The binder covers a surface of a cyanobacterial response regulator receiver protein where a helix, carrying both hydrophobic and charged side chains, lies beside a phenylalanine and neighboring loops.

The target sequence is: MSLTLVGTVLIVEDSPSELELMSHYLKESGYNVIKTSGAKEALEQAILQNPDAIVTDVVMPGMSGFELCRSLKKNPATQKLPIVICSSKNLEIDRLWAMKQGADVYITKPYTREQLLRAIKSVVI

The starting minibinder, 82 residues long, is: SIPAYLARLSRRQFRRLARVLVRTGRIEQAEPVEREGRRLIRRVRRRHLGGRPPDPADAAALDALVSFVMQRYQAALQEAAQ

This is the structural model for those sequences.
């Protein structure tokens, strides 16, 4: 098989520089990356592209990452999609709340390449 | 599970969040929220440390209080980002 990609990751981040950084880390590790800058676009792409995981920020203009989580879990087409939250909020209550909203993994900003890849590998493979 | 996460809640974090809610106009006074949070967290944690599940009424009340606080906290964060 000529394909060596380990999966497709949809990333959701309204900051262009953060979006590019995360995309860079994932691509370096062999993932195919779908970049989106907001939750509405991410919902559409999650259905159209059927990625293996989604990574989303929480606080974004318009629909929040938590609203995105709830929407993905309600839709049969995406309810099994693993969700990684990437957030600047680093308190245990923030992590617990994210899990209640349907997240599978929570990482905090700033994150290292290793932290990101560990989170993705925990849900893709 | 829901019960396990409730035992991990920090009273200090809960107090901080209640005060954010006052500062952002989401609640009028932090103290009643802090008091209820402290009481329920203590009761749930005590049973958890004793190897028992929390009283269902305490778990439900704490879960409702967490949802009340976090929904308003997240709304405040989202509004500030607009």

All structures and binding changes here are computed by a model that judges predicted interfaces; none is measured. Each design mutates the reference, meaning the best binder so far, and is compared with it.

The first design changes glutamine 78 to phenylalanine. In the binder's fourth helix, Gln78 hydrogen bonds to the backbone of target Met60 and Gly62 and rests against target Ser64. Is this variant predicted to bind more or less avidly? Far less avidly, and it is dropped. No reliable bound arrangement emerges, probably because a phenyl ring cannot replace the amide's hydrogen bonds.

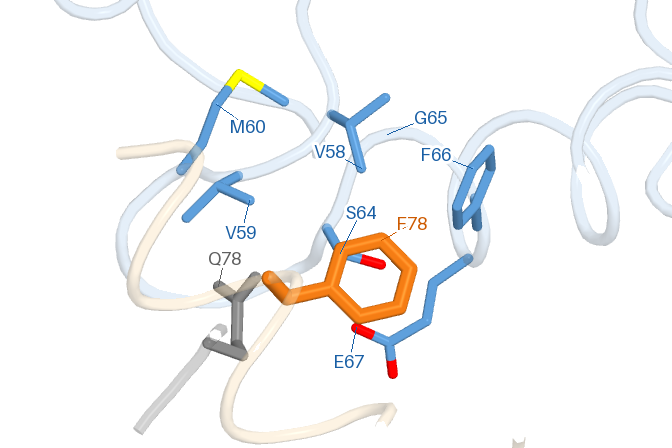
Glutamine 78 to phenylalanine, laid onto the reference's pose near target Met60 and Ser64, with the old side chain gray, the new one orange and target residues blue. In every panel, a dashed line is a polar contact in that particular model; the text goes by what most predictions agree on, which may be fewer bonds.

Next come serine 67 to asparagine and methionine 70 to tryptophan, both in the fourth helix. Both original residues touch target Trp97, and Met70 also meets target Ile93. Does the pair make a better predicted binder? No, a much worse one. The model cannot place it with confidence. Either larger side chain might crowd the target's tryptophan.

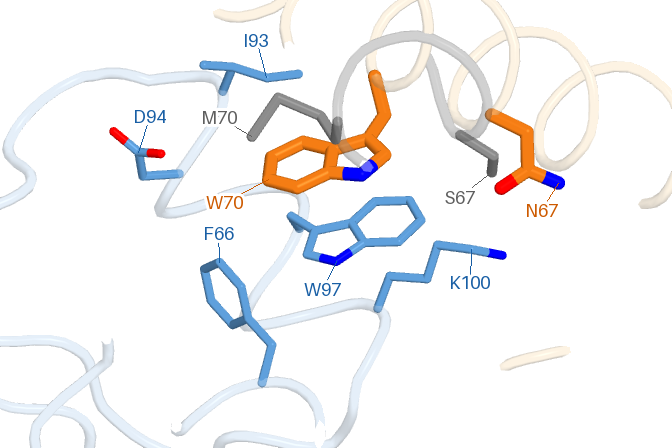
Serine 67 to asparagine and methionine 70 to tryptophan, with target Ile93 and Trp97.

Binder Ala81, late in the fourth helix, only grazes target Val59 and Pro61. Would alanine 81 to threonine be a gain or a loss for modelled binding? A large loss. The binder's placement becomes uncertain, which such faint original contacts do not explain.

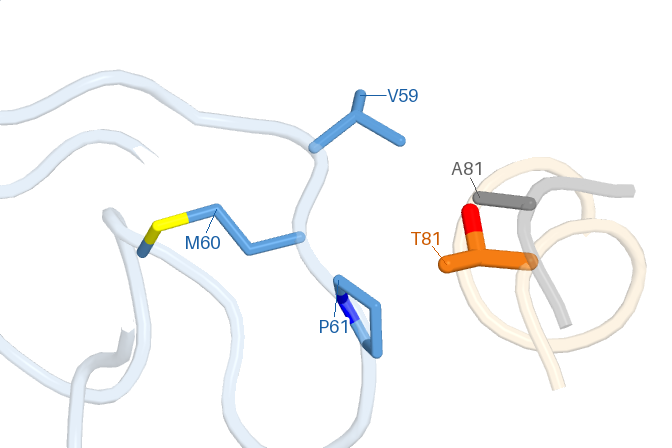
Alanine 81 to threonine, beside target Val59, Met60 and Pro61.

In the binder's first helix, Tyr5 leans on target Leu96; in its second, Gln13 touches target Leu91 and hydrogen bonds to the backbone of target Ile93. True or false: tyrosine 5 to phenylalanine with glutamine 13 to glycine strengthens predicted binding. False; it gets much weaker, with no convincing complex. Glycine removes a bonding side chain and may loosen the helix, though the lost tyrosine hydroxyl could also matter.

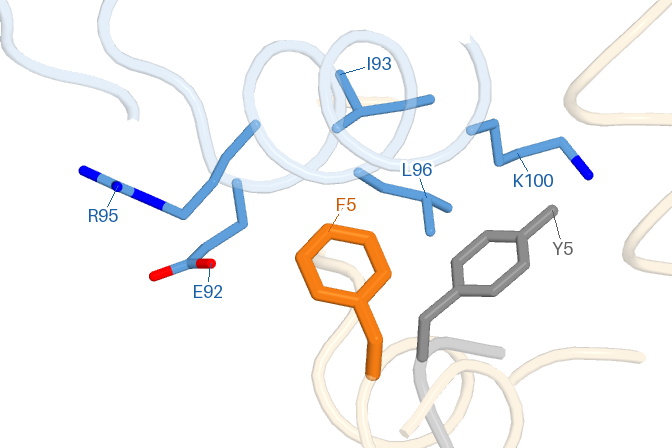
Tyrosine 5 to phenylalanine, near target Glu92 and Leu96.

Binder Met70 lies against target Ile93 and Trp97, and binder Gln71 shares that tryptophan. Should methionine 70 to isoleucine with glutamine 71 to valine be considered a predicted gain of binding? No, it loses heavily and has no dependable docking position. Two adjacent side chains that branch near the backbone may suit the helix poorly, or isoleucine may lack methionine's reach.

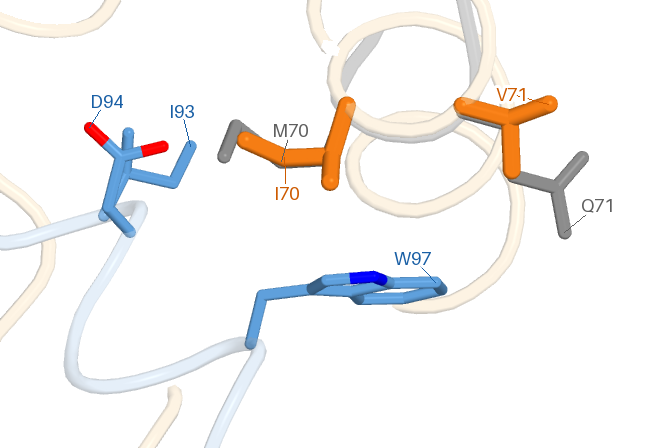
Methionine 70 to isoleucine and glutamine 71 to valine, with target Ile93 and Trp97.

Glutamine 71 to serine, alone, shortens that same neighbor of target Trp97. Could you assess whether the model finds this a better or a worse binder? Neither; it stays comparable, and the starting design remains the reference. Ser71 still touches the target's ring, suggesting that glutamine's length is unnecessary.

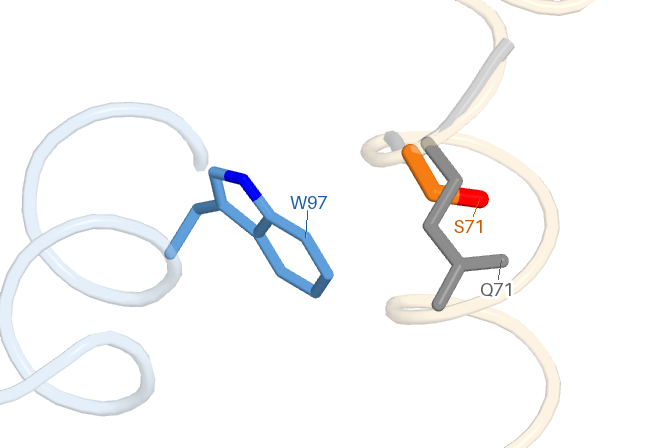
Glutamine 71 to serine, beside target Trp97.

Another design combines glutamine 13 to histidine with glutamine 82 to isoleucine. Binder Gln13 contacts target Leu91 and the Ile93 backbone, while the binder's terminal Gln82 skims target residues 60 to 62. Is the computed binding more or less avid? Much less avid, with no trustworthy placement. Histidine may miss the backbone hydrogen bond, but the two mutations cannot be separated.

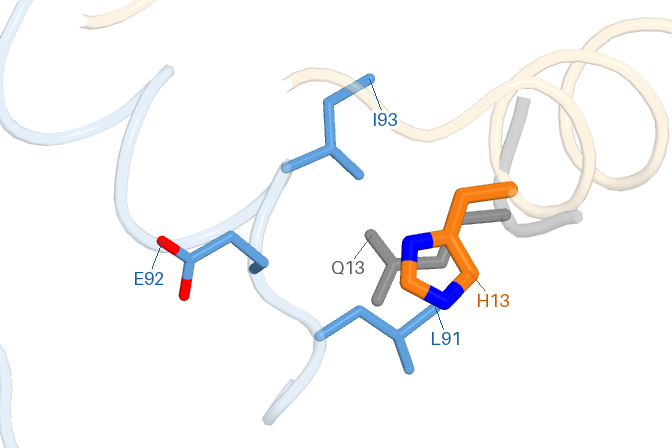
Glutamine 13 to histidine, with target Leu91, Glu92 and Ile93.

Does glutamine 71 to threonine, again at the contact with target Trp97, make a better predicted binder? Yes, it does, and this becomes the reference. Thr71 keeps the contact, and binder Phe14 now meets target Ile93. Since serine is neutral here, threonine's extra methyl group may help settle the helix against the target.

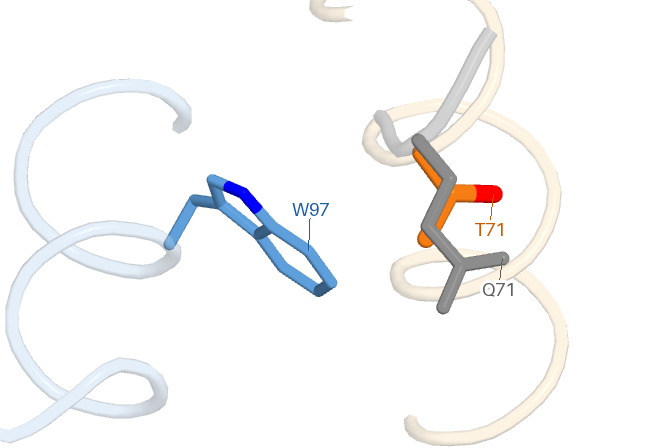
Glutamine 71 to threonine, beside target Trp97.

Binder Gln13 now rests on target Leu91 and Ile93 while keeping its backbone bond, and Leu77 in the binder's fourth helix touches target Lys89. Would glutamine 13 to arginine with leucine 77 to phenylalanine be a computed gain or loss? A severe loss. The model settles on no clear complex, perhaps because one or both larger side chains fail to fit.

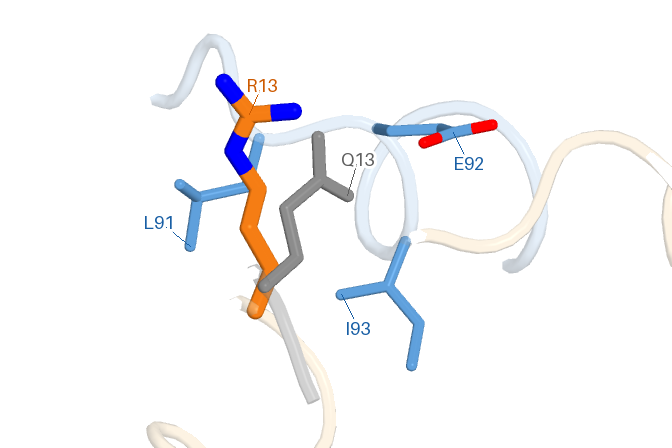
Glutamine 13 to arginine, near target Leu91, Glu92 and Ile93.

Binder Ser67 sits against target Trp97. True or false: serine 67 to phenylalanine strengthens modelled binding. False; it weakens sharply, and the binding geometry is unresolved. Aromatic rings can stack favorably, but this position seems to have room only for something small.

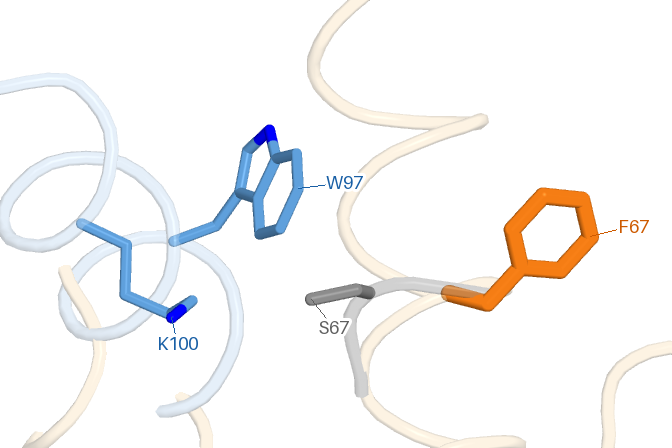
Serine 67 to phenylalanine, laid onto the reference's pose beside target Trp97 and Lys100.

Binder Thr71 touches target Trp97, and binder Ala81 just brushes target Val59. Should threonine 71 to phenylalanine with alanine 81 to methionine count as a gain-of-binding variant? No, predicted binding falls steeply, and no credible arrangement appears. Added bulk at either site could push the fourth helix away.

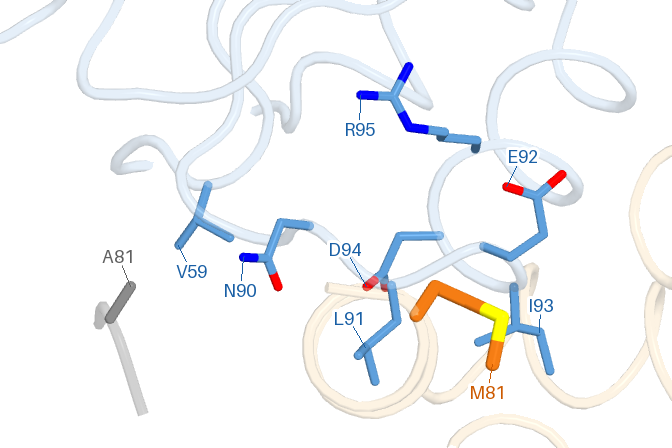
Alanine 81 to methionine, laid onto the reference's pose, with target Val59 and residues 90 to 95.

Serine 67 to aspartate alters a contact with target Trp97, and glutamine 78 to alanine replaces the side chain bonded to target Met60 and Gly62. Can you judge whether together they give a better or a worse predicted binder? A far worse one, which the model cannot dock reliably. A charge beside the target's ring and the missing backbone bonds are both plausible causes.

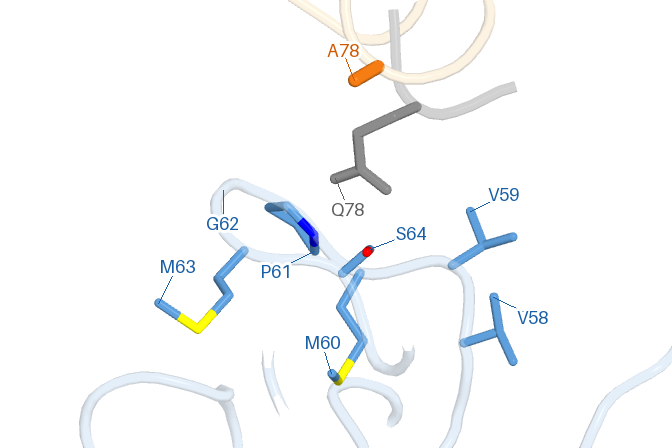
Glutamine 78 to alanine, with target Met60, Gly62 and Ser64.

Now tyrosine 5 to histidine accompanies glutamine 78 to asparagine. Binder Tyr5 touches target Leu96 and Met99, and binder Gln78 bonds to the backbone of target Met60 and Gly62. Is this variant expected to bind more or less avidly? Far less avidly, without a well-defined complex. Asparagine keeps the amide but is one carbon shorter and may not reach the loop, although this design does not isolate that change.

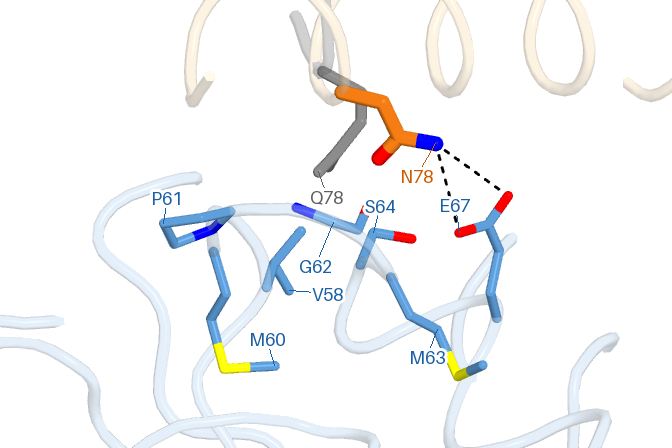
Glutamine 78 to asparagine, near target Met60, Gly62 and Ser64.

Gln74, in the binder's fourth helix, touches target Phe66. Does glutamine 74 to tyrosine make this a better binder in the model? Yes, a far better one, and it becomes the reference. Tyr74 nestles among target Val58, Val59, Phe66 and Trp97 and hydrogen bonds to target Asp94, which binder Met70 now touches too. The ring probably fills a hydrophobic hollow while its hydroxyl finds a polar partner.

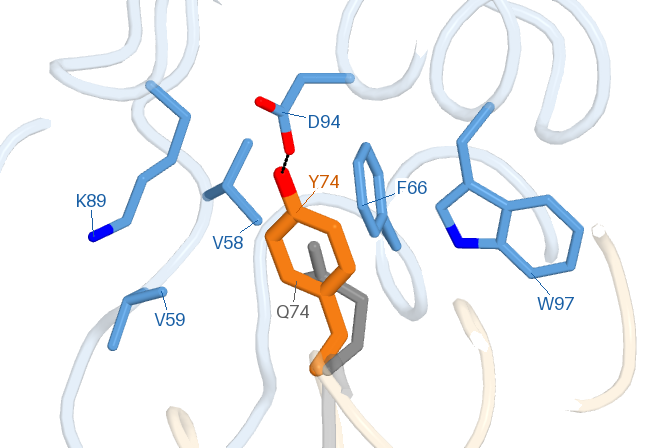
Glutamine 74 to tyrosine, among target Val58, Val59, Phe66, Asp94 and Trp97.

Binder Tyr5 rests on target Leu96, while Val66 in the binder's fourth helix scarcely reaches target Ile93 and Trp97. Would tyrosine 5 to histidine with valine 66 to isoleucine be a predicted gain or loss? A gain, and both are carried forward. His5 hydrogen bonds to target Glu92 and touches target Met99, Ile66 reaches target Ile93, and binder Leu9 gains contact with target Glu92. The new bond or the longer side chain could be responsible. The result also casts suspicion on Asn78 in the earlier histidine design.

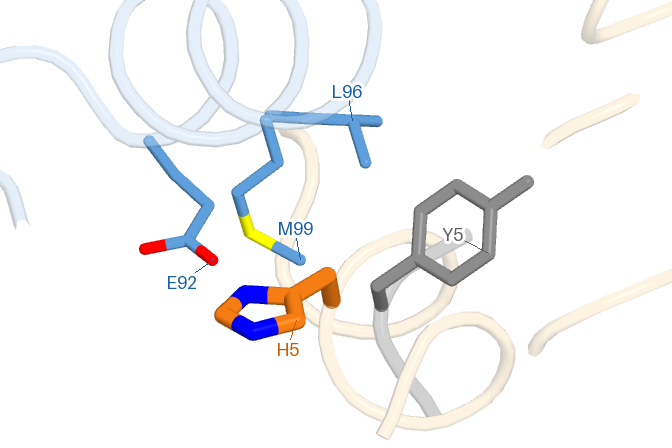
Tyrosine 5 to histidine, with target Glu92, Leu96 and Met99.

Leu17 in the binder's second helix touches target Ile93, while Arg38 in its third has no lasting target contact. True or false: leucine 17 to arginine with arginine 38 to glutamate strengthens computed binding. True, it improves, and both join the reference. Arg17 lies along target Leu91 and forms a salt bridge with target Asp94. Binder Gln13 adds a bond to the backbone of target Glu92, and binder Arg16 meets target Leu91, though binder Ile66 and Tyr74 lose touch with target Ile93 and Val59, respectively. The salt bridge is the likeliest benefit, but Glu38, still without a steady contact, might help indirectly.

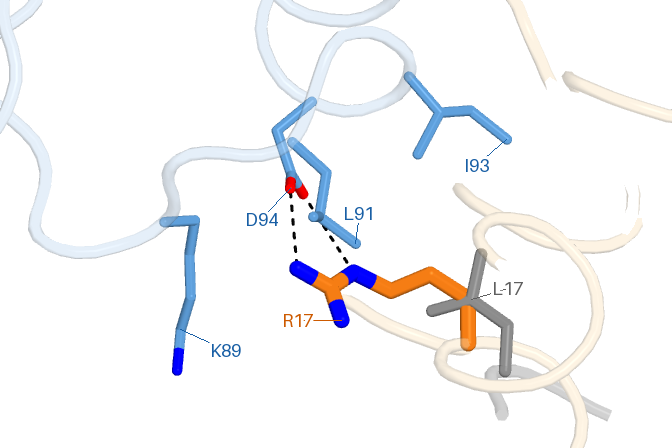
Leucine 17 to arginine, near target Leu91, Ile93 and Asp94.

Binder Gln13 now lies along target residues 91 to 93, bonding to their backbone, and binder Met70 touches target Ile93, Asp94 and Trp97. Should glutamine 13 to glutamate with methionine 70 to tyrosine be considered a predicted gain? No, it is a large loss. Glu13 keeps only target Leu91, and Tyr70 only target Ile93 and Trp97. Binder Leu9, Phe14 and Arg16 lose contacts, although binder Thr71 regains target Trp97. Charged glutamate cannot donate hydrogen bonds and may be repelled by nearby acidic residues; tyrosine's bulk could also contribute.

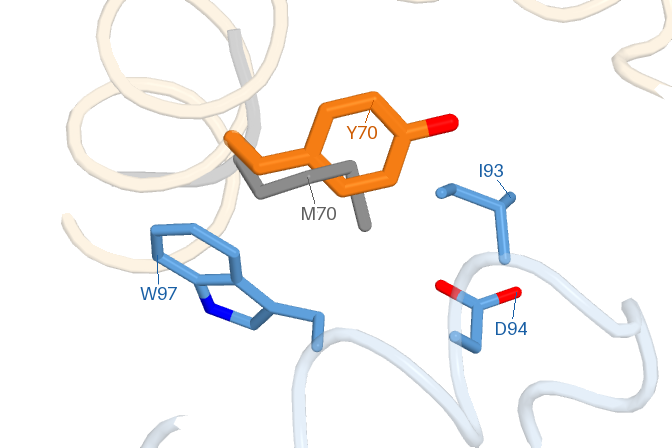
Methionine 70 to tyrosine, with target Ile93, Asp94 and Trp97.

Binder Ser67 still touches target Trp97, and binder Gln78 still bonds to target Met60 and Gly62. Could you say whether serine 67 to tyrosine with glutamine 78 to serine gives a better or a worse modelled binder? A much worse one. Tyr67 stays against the tryptophan, but Ser78 hardly reaches the loop. Binder Thr71, Tyr74 and Gln82 pick up target Trp97, Val59 and Pro61, respectively, apparently too little to offset the lost bonds or the added bulk.

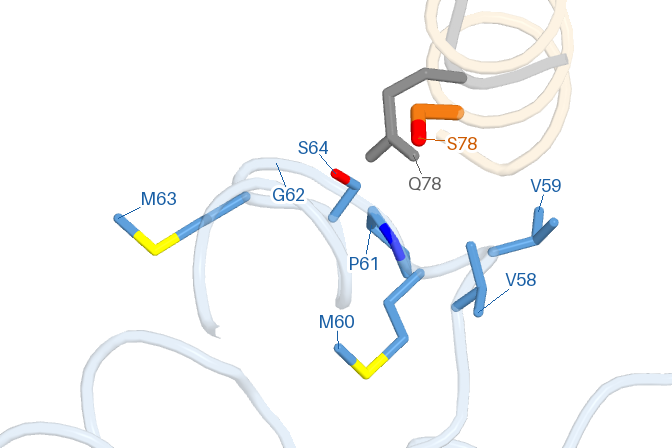
Glutamine 78 to serine, beside target Met60, Gly62 and Ser64.

Binder Leu77 currently rests on target Val59. With leucine 77 to glutamine, is predicted binding more or less avid? Less avid, so the reference stands. Gln77 keeps that contact and hydrogen bonds to target Lys89. Binder His5 and Tyr74 gain contact with target Leu96 and Val59, but His5 loses its bond to target Glu92 and binder Gln13 its packing against target Ile93. A bond to a flexible lysine may not repay those losses and the drop in hydrophobicity.

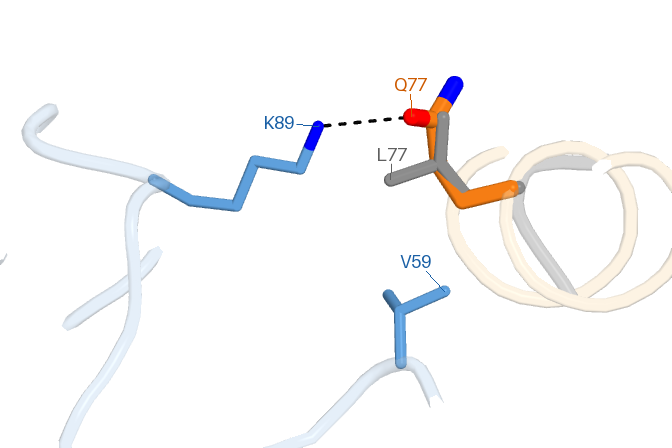
Leucine 77 to glutamine, with target Val59 and Lys89.

The best design overall carries His5, Arg17, Glu38, Ile66, Thr71 and Tyr74, and is predicted to bind far better than the starting one.

Its sequence is: SIPAHLARLSRRQFRRRARVLVRTGRIEQAEPVEREGERLIRRVRRRHLGGRPPDPADAAALDALISFVMTRYYAALQEAAQ

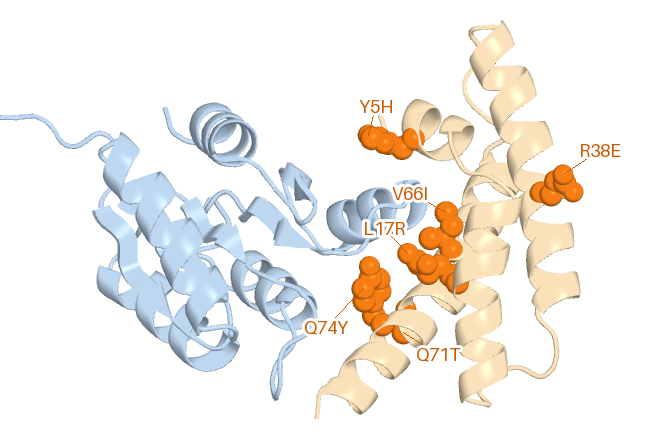
The whole final complex, with the target pale blue, the binder pale orange and side chains that differ from the start as orange spheres.

The predictions favor a binder whose fourth helix combines hydrophobic packing with well-placed hydrogen bonds. The clearest evidence supports tyrosine at 74, reaching target Phe66, Trp97 and Asp94, and glutamine at 78, bonding to the backbone of target Met60 and Gly62. Around them, the model prefers small residues at binder positions 67 and 81, threonine at 71 and hydrophobic leucine at 77. Flexible Met70 and hydrogen-bonding Gln13 also look worth keeping in the binder, though both change only alongside other mutations. With the same caution, the predictions favor a hydrogen-bonding histidine at 5 for target Glu92 and a positive arginine at 17 for target Asp94. They argue against adding bulk at binder positions 67, 70 and 71 beside target Trp97, and against giving up the glutamine bonds to the target's backbone.